Engineer: Which surface does this minibinder cover on its target, the mycothiol acetyltransferase from Microbacteriaceae?

The target sequence is: MTASAAPQTLVIRIAMADDYDLAGQVTEEAYSSSYSELSPAYLRSLRDVATRVESGDVWVAEDAAGAIIGTVWVPRPGERLSELALEGELDFRQLAVAPSARGRGIGEALTRHVIALAVERGIERVVMNSGPEMVGAHALYAKLGFRRLPEREHRIEVEPGRFLDLLAFGLDL

The starting binder is: MTRVTLPMGEGRDDINFIETLLRLFGENPRPLDIYVRVLARLVEEDPANYEAIVAAARRYVAPDAARELLAALEEELRRR

Computed backbone of the complex, before any changes:
């Protein structure tokens, strides 16, 4: 098989029911490869795309072969995924790129897609929380102009008796 | 918008983003001010993005709305 010089294509689209298991696998794989201490219960929740689509859109990135290689959870217009997003803000969660597809600009394409949706919706700031171990995602956010929001960072209980310092990032539009 | 197809490759990141923004603006040319701010930042980061914005506006935006967008963009760039 000979690689072509022509650009490869990426499709970014809303997940359909047939995509949910694969998008969940990508999310779980991306998170488990980046975090050292995720509980089995949290990992199972990351796979559960069917529940997420009840309160937002899950977008997938599909390569030319039809494989799901990335995903992100975005609120519907006028809604939010968490209390992080204030009036005029849009949050997003669960940005994930298959470990095998890293380094190909997939995370950037998905994040810029979220930003484009925010622009279309008249959003003033895009916001998200990120765990401290997601250093590759942090570098991407900095590249795209996001800054830390220390005043919104807080500790969350990820399982009984175990806590995580959750970072916050924002991009003013 | 529920689907976008992006040619991937070296040098495509800004162009893909610009084309996505202008497709959206062509469907609904509001809110003008936020589109202009985001596009102006892209031009400040790389002046070649101005020509990409003009090309995308020609492809995806009705002529009157494209003129309004580009005029507002040029005014914003003068302020910066």
């Amino acid at each position: 098989m000979t690689a072509s010089a022509a650009p490869q294509t990426l499709v970014i689209r809303i997940a359909m029911a047939d995509d949910y298991d694969l998008a969940g696998q990508v999310t779980e794989e991306a998170y488990s490869s980046s975090y050292s201490e995720l509980s089995p219960a949290y990992l199972r929740s990351l796979r559960d795309v069917a529940t997420r689509v009840e309160s937002g859109d899950v977008w997938v990135a599909e390569d030319a072969a039809g494989a799901i290689i990335g995903t992100v959870w975005v609120p519907r217009p006028g809604e939010r995924l968490s209390e992080l997003a204030l009036e005029g803000e849009l949050d997003f969660r669960q940005l994930a790129v298959a470990p095998s597809a890293r380094g190909r600009g997939i995370g950037e394409a998905l994040t810029r897609h979220v930003i484009a949706l925010a622009v279309e919706r008249g959003i003033e700031r895009v916001v998200m929380n990120s765990g401290p171990e997601m250093v590759g995602a942090h570098a991407l956010y900095a590249k795209l102009g996001f800054r830390r929001l220390p005043e919104r960072e807080h500790r969350i209980e990820v399982e009984p008796g175990r806590f995580l310092d959750l970072l916050a990032f924002g991009l003013d539009l | 918008m529920t689907r976008v197809t992006l040619p991937m490759g070296e040098g495509r990141d800004d162009i893909n983003f610009i084309e996505t923004l202008l497709r959206l603006f062509g469907e609904n040319p509001r809110p003008l001010d936020i589109y202009v701010r985001v596009l102006a930042r892209l031009v400040e980061e790389d002046p070649a993005n101005y020509e990409a914005i003009v090309a995308a506006a020609r492809r995806y935006v009705a002529p009157d709305a494209a003129r309004e967008l580009l005029a507002a963009l040029e005014e914003e760039l003068r302020r910066r």

Analyst: It covers the target's strand from Thr9 to Ile14, the helix from Glu108 to Arg121, and the chain end at Leu173. The binder's strand pairs with the target's, while its first and second helices lie against the rest. The structures and outcomes here are all computed, and none comes from an experiment.

Engineer: What does D13Q do in the binder's first helix?

Analyst: It is predicted to be very harmful. Binder Asp13 rests against target Glu108, despite their shared charge, and makes a backbone hydrogen bond to target Arg112. Glutamine removes the charge, yet the binder can no longer be placed reliably, so the cause is unclear. The start remains our template, the best design so far.

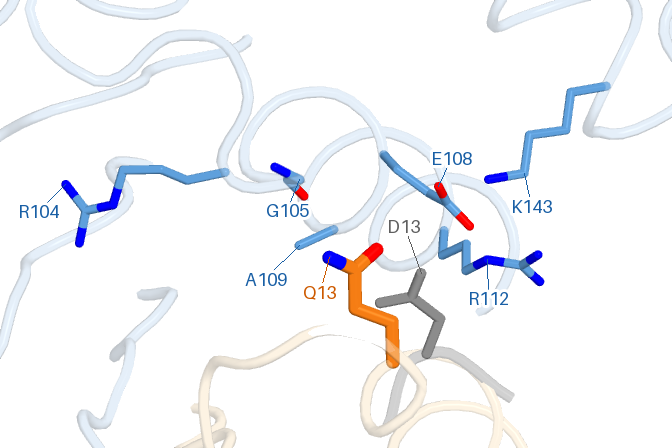
D13Q is shown near target Glu108 and Arg112, with the old side chain gray, the new one orange and target residues blue. Here and below, any dashes link polar atoms that lie close in one sampled model; a bond that most other predictions lack is treated as absent in the text.

Engineer: And R3Q, in the binder's strand?

Analyst: That edit is predicted to be harmful. Binder Arg3 lies against target Val11 and Arg13. Glutamine keeps those contacts and removes a like-charge pairing, so the contacts don't explain the loss.

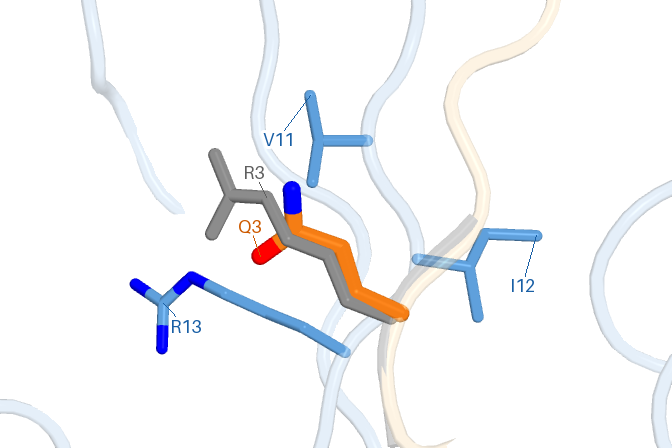
R3Q is shown beside target Val11, Ile12 and Arg13.

Engineer: How about P7V/F17L, in the strand and first helix?

Analyst: The pair is predicted to be harmful. Binder position 7 only grazes the target either way. Binder Phe17 spans target Arg112, Ile115 and Ala116, whereas leucine reaches only Arg112. Binder Leu6 and Thr20 gain packing, but Asp13 loses its hydrogen bond. The missing ring may be responsible, though this round doesn't isolate it.

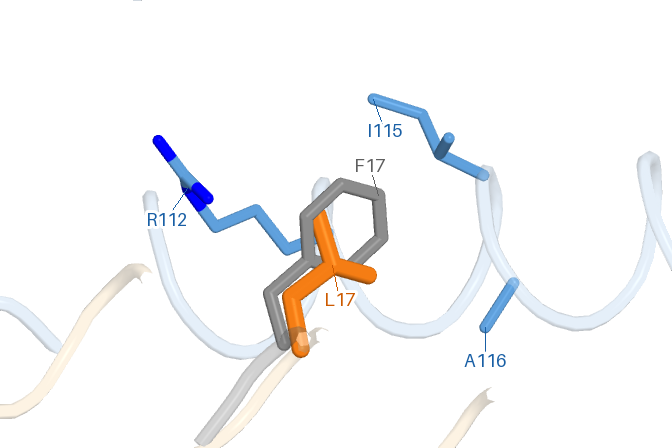
F17L is shown with target Arg112, Ile115 and Ala116.

Engineer: What happens with I34V/R37P in the second helix?

Analyst: Together they are predicted to be severely harmful. Shortening binder Ile34 keeps target Gly122 in reach but loses Val119. Proline removes binder Arg37's hydrogen bond to the backbone of target Leu173. It may also distort the helix, which would fit the packing lost at binder Pro31 and Val38.

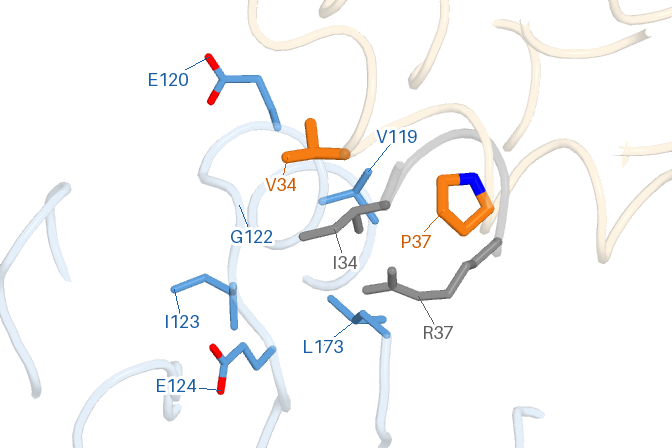
I34V/R37P is shown with target Val119, Gly122 and Leu173.

Engineer: And R3M/R37T?

Analyst: This combination is predicted to be very harmful. Methionine keeps binder Arg3's packing partners, while threonine touches target Leu173 without arginine's hydrogen bond. Binder Thr2, Val4 and Tyr35 lose packing, although Met1 gains some. Both rounds that replace Arg37 fare badly, suggesting its bond matters, but neither changes it alone.

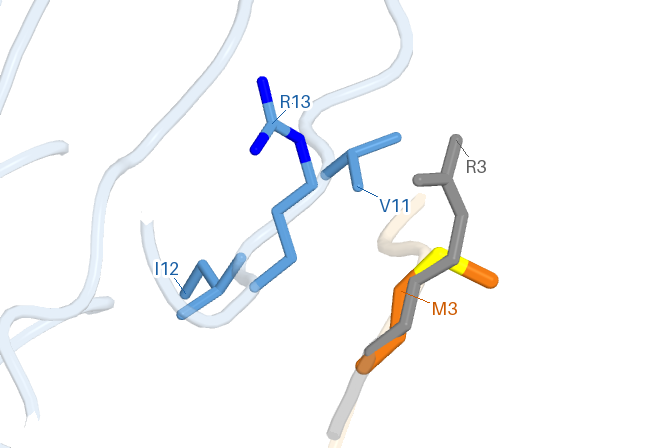
R3M is shown beside target Val11, Ile12 and Arg13.

Engineer: What about T2R/Y35F, in the opening loop and second helix?

Analyst: The pair is predicted to be helpful, and both edits enter the template. Binder Thr2 packs against target Ile14 and bonds to its backbone, while Arg2 here only brushes that area, including target Trp59. Without its hydroxyl, the binder's ring at 35 keeps target Val119 but loses Glu120. Binder Val4 and Val38 also lose packing. Nothing in these contacts accounts for the gain, and neither edit can take sole credit.

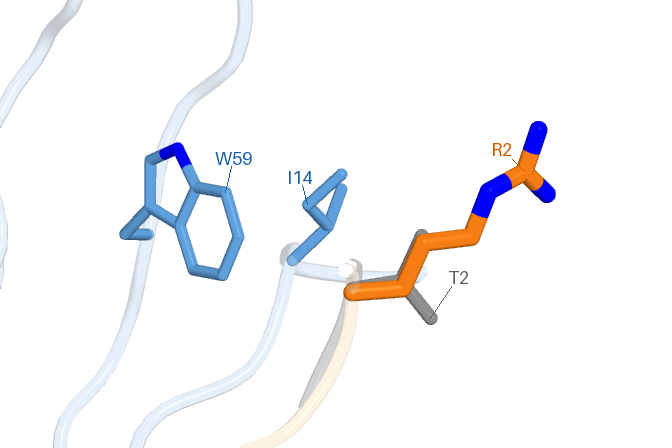
T2R is shown with target Ile14 and Trp59.

Engineer: How does L6A/L24N fare, in the strand and first helix?

Analyst: It is predicted to be strongly harmful. Alanine preserves binder Leu6's backbone bond to target Leu10. Binder Leu24 sits against target Ala116 and Glu120, which the polar asparagine scarcely touches. Losing hydrophobic side chains plausibly outweighs the gains, including a salt bridge from binder Arg2 to target Glu120.

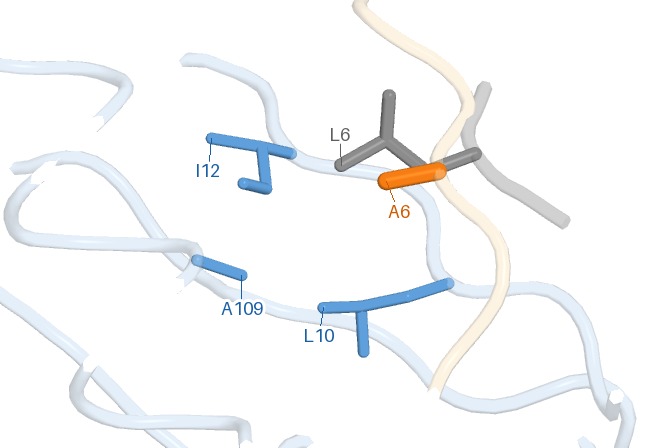
L6A is shown with target Leu10, Ile12 and Ala109.

Engineer: And L6R/L42A, in the strand and second helix?

Analyst: These are predicted to be very harmful, leaving no dependable bound arrangement. In the template, binder Leu6 pairs with target Leu10, and binder Leu42 just skims target Arg112. A charge near the target's nonpolar Leu10 and Ile12 may be costly, or alanine may weaken the binder's own fold.

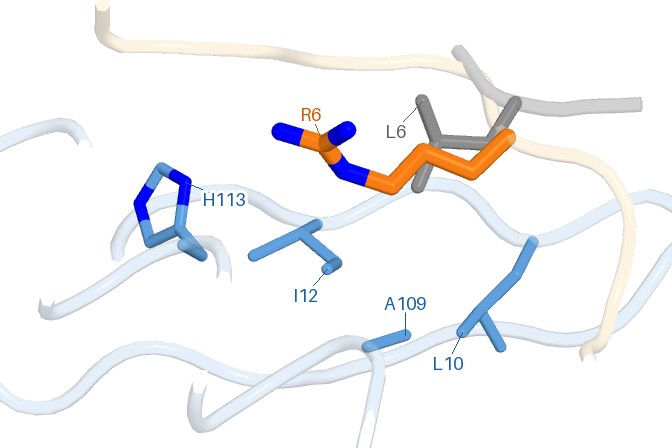
L6R is shown with target Leu10, Ile12, Ala109 and His113.

Engineer: What does E45R do, further along the second helix?

Analyst: The charge reversal is predicted to be highly harmful. Binder Glu45 has no lasting contact with the target, but arginine puts a positive charge near target Arg112. Repulsion is the likely cause, so even a residue outside the contact surface can matter.

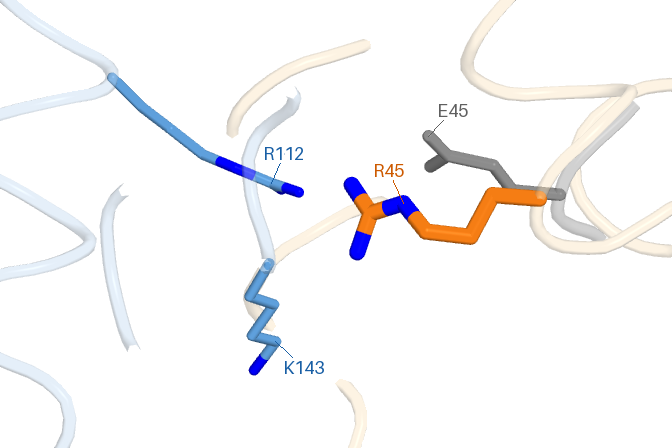
E45R is shown with target Arg112 and Lys143.

Engineer: And P31N, in the loop between those helices?

Analyst: This one is predicted to be helpful, and it joins T2R/Y35F in the template. Binder Pro31 rests on target Gly122. Asparagine keeps that contact and adds a hydrogen bond to the backbone of target Glu120, against which binder Phe35 now also packs. Backbone carbonyls are often exposed where a helix ends, so an amide that can donate a hydrogen bond probably suits this spot.

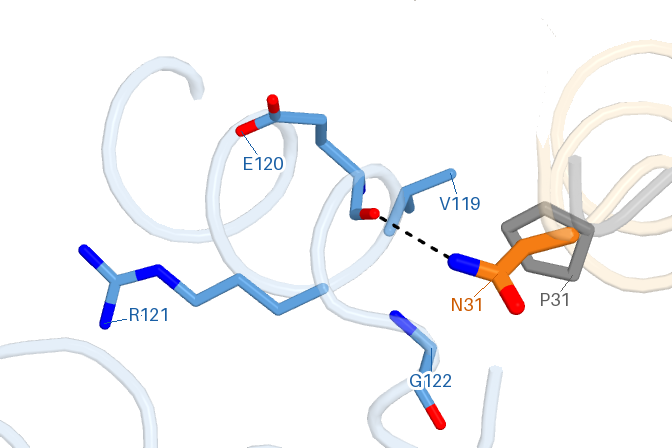
P31N is shown with target Val119, Glu120, Arg121 and Gly122.

Engineer: What about F17Q?

Analyst: Glutamine is predicted to be very harmful there. The binder loses the ring that covers target Arg112, Ile115 and Ala116, and no convincing complex emerges. A polar amide is probably a poor match for that largely nonpolar patch.

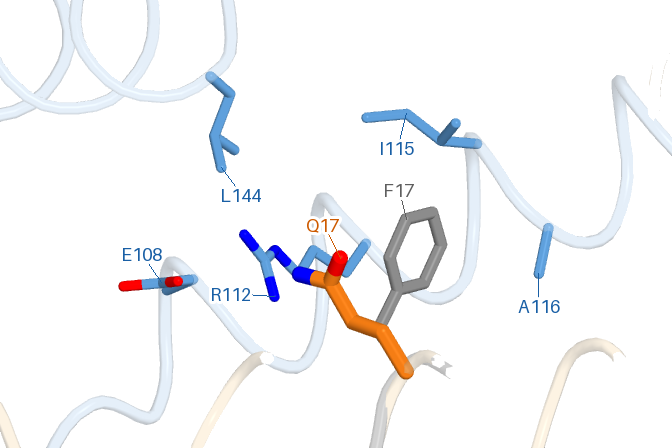
F17Q is overlaid on the template's pose, near target Arg112, Ile115 and Ala116.

Engineer: And F17L by itself?

Analyst: On this template it is predicted to be severely harmful. Leucine again holds target Arg112 but loses Ile115 and Ala116, and a new salt bridge from binder Arg37 to target Glu124 doesn't compensate. Hydrophobicity alone seems insufficient without the ring's breadth and reach.

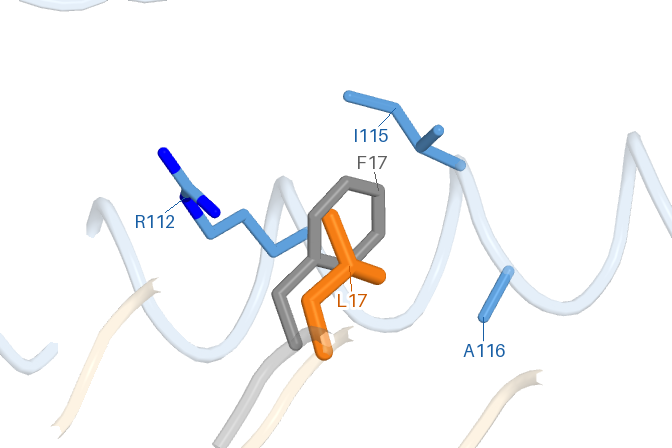
F17L is shown against target Arg112, Ile115 and Ala116.

Engineer: How does L6M compare?

Analyst: It is predicted to be harmless, about level with the template, which keeps Leu6. Methionine retains the backbone bond to target Leu10 and adds packing against Leu10 and Ile12. Binder Met8 gains target Gly105, while binder Val38 loses target Leu173. A flexible nonpolar chain appears to fit, without any net benefit.

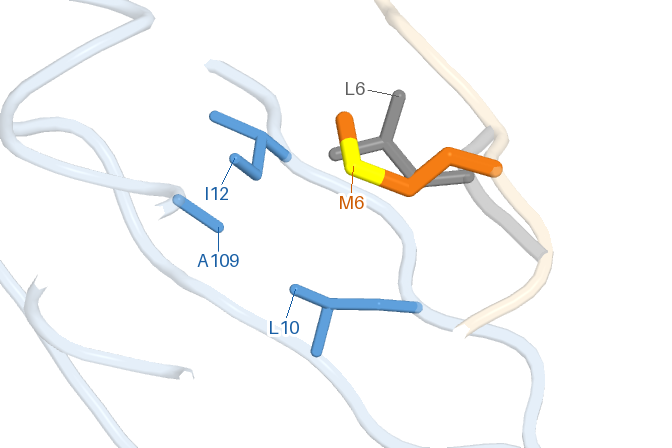
L6M is shown with target Leu10, Ile12 and Ala109.

Engineer: What happens with V4P/L6Y, both in the strand?

Analyst: That pair is predicted to be harmful. Tyrosine keeps the backbone bond at binder position 6 and lies against target Leu10 and Ile12. Proline, however, loses binder Val4's backbone bond to target Ile12. Lacking an amide hydrogen, proline pairs poorly in strands and is the likelier cause, though the edits aren't separated.

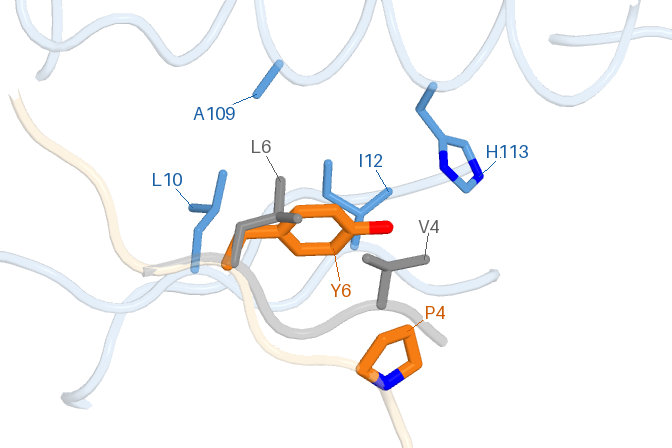
V4P/L6Y is shown with target Leu10, Ile12, Ala109 and His113.

Engineer: And V4L?

Analyst: Leucine is predicted to be harmless, making no real difference, so Val4 stays. It preserves the backbone bond to target Ile12 and adds packing with Ile12 and His113. Strand pairing seems to matter more here than extra side-chain contact.

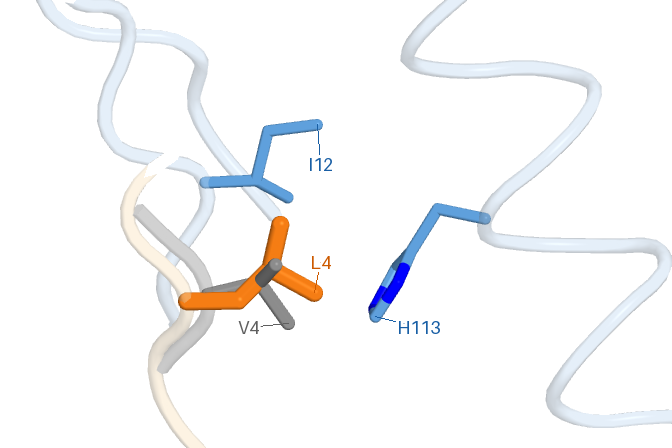
V4L is shown beside target Ile12 and His113.

Engineer: What does D13F do?

Analyst: It is predicted to be harmful. Binder residue 13 leaves target Glu108 and Arg112 for Thr9, Leu10, Arg104 and Ile106, with a backbone bond to Arg104. Binder Arg12 gains a salt bridge to target Glu108, but binder Asp14 loses its bridge to target Arg112, and binder Met8 comes off target Leu10. The rearrangement apparently costs more than it returns.

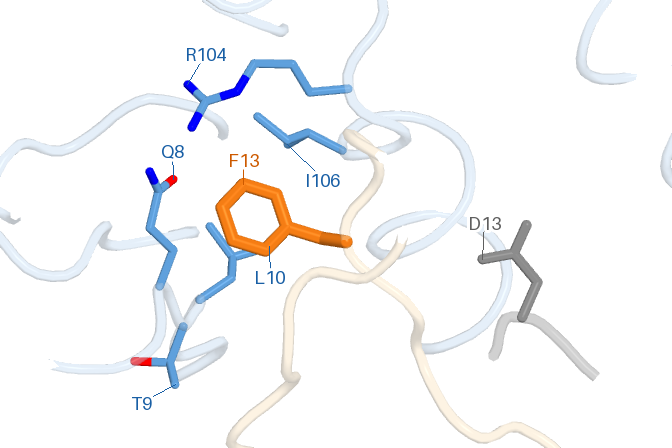
D13F is shown near target Thr9, Leu10, Arg104 and Ile106, with the old binder laid onto the new pose.

Engineer: How about L42M?

Analyst: The swap is predicted to be harmless, essentially neutral, and the template is unchanged. Either side chain only grazes target Arg112, consistent with a similar residue being tolerated at the interface's edge.

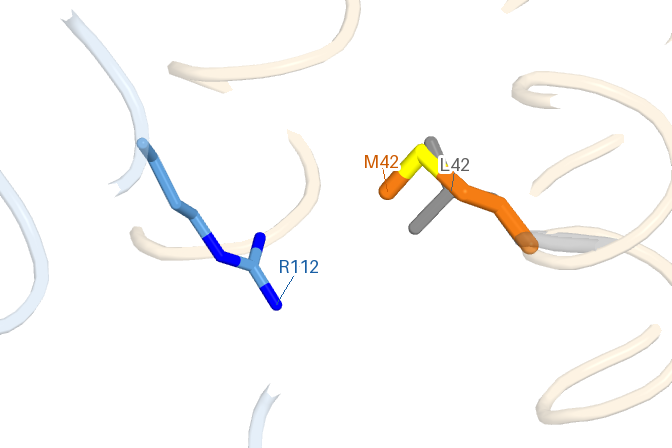
L42M is shown near target Arg112.

Engineer: And F17E?

Analyst: Glutamate is predicted to be very harmful, and the binder has no trustworthy placement. An acid might seem a match for target Arg112, but binder Phe17 also covers target Ile115 and Ala116, where burying a charge is probably costly.

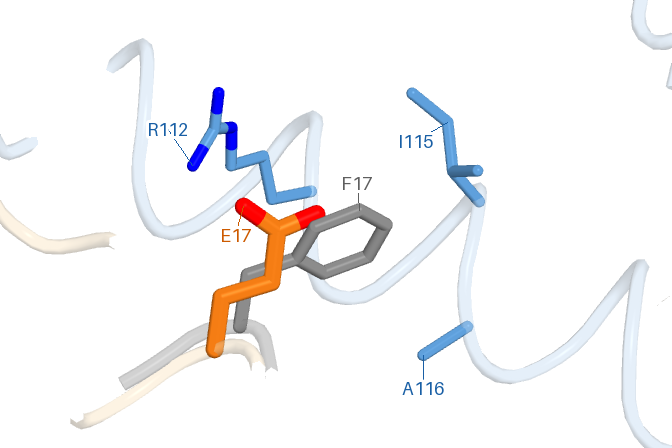
F17E is overlaid on the template's pose, beside target Arg112, Ile115 and Ala116.

Engineer: Which design comes out best overall?

Analyst: The one carrying T2R/P31N/Y35F, which is predicted to bind better than the start. Its interface is modelled with confidence, and here binder Arg2 does pack against target Ile14 and bond to its backbone.

Its sequence is: MRRVTLPMGEGRDDINFIETLLRLFGENPRNLDIFVRVLARLVEEDPANYEAIVAAARRYVAPDAARELLAALEEELRRR

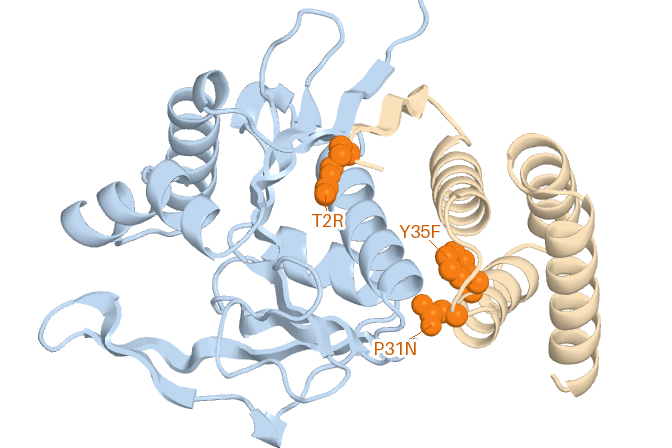
The final complex is shown with the target pale blue, the binder pale orange and the side chains from T2R/P31N/Y35F as orange spheres.

Engineer: So what does this target want from a binder?

Analyst: The predictions favor backbone pairing from binder positions 2, 4, 6 and 8 to target Ile14, Ile12, Leu10 and Gln8, with valine or leucine at 4 and leucine or methionine at 6. Against the target helix, they favor phenylalanine at binder position 17 and a hydrogen-bond donor, asparagine, at 31. Nonpolar binder residues at 21, 24, 34 and 35 cover the stretch from target Ala116 to Gly122, while binder Arg37 and Arg41 bond to the backbone at the target's end, though no round isolates these positions.

They also favor keeping binder Arg3, and binder Asp13 and Asp14 near target Arg112. They disfavor smaller or polar residues at binder position 17, a positive charge at 45 and, less certainly, proline at 4 or 37. Neither removing an apparent charge clash nor adding contacts is enough by itself to improve predicted binding.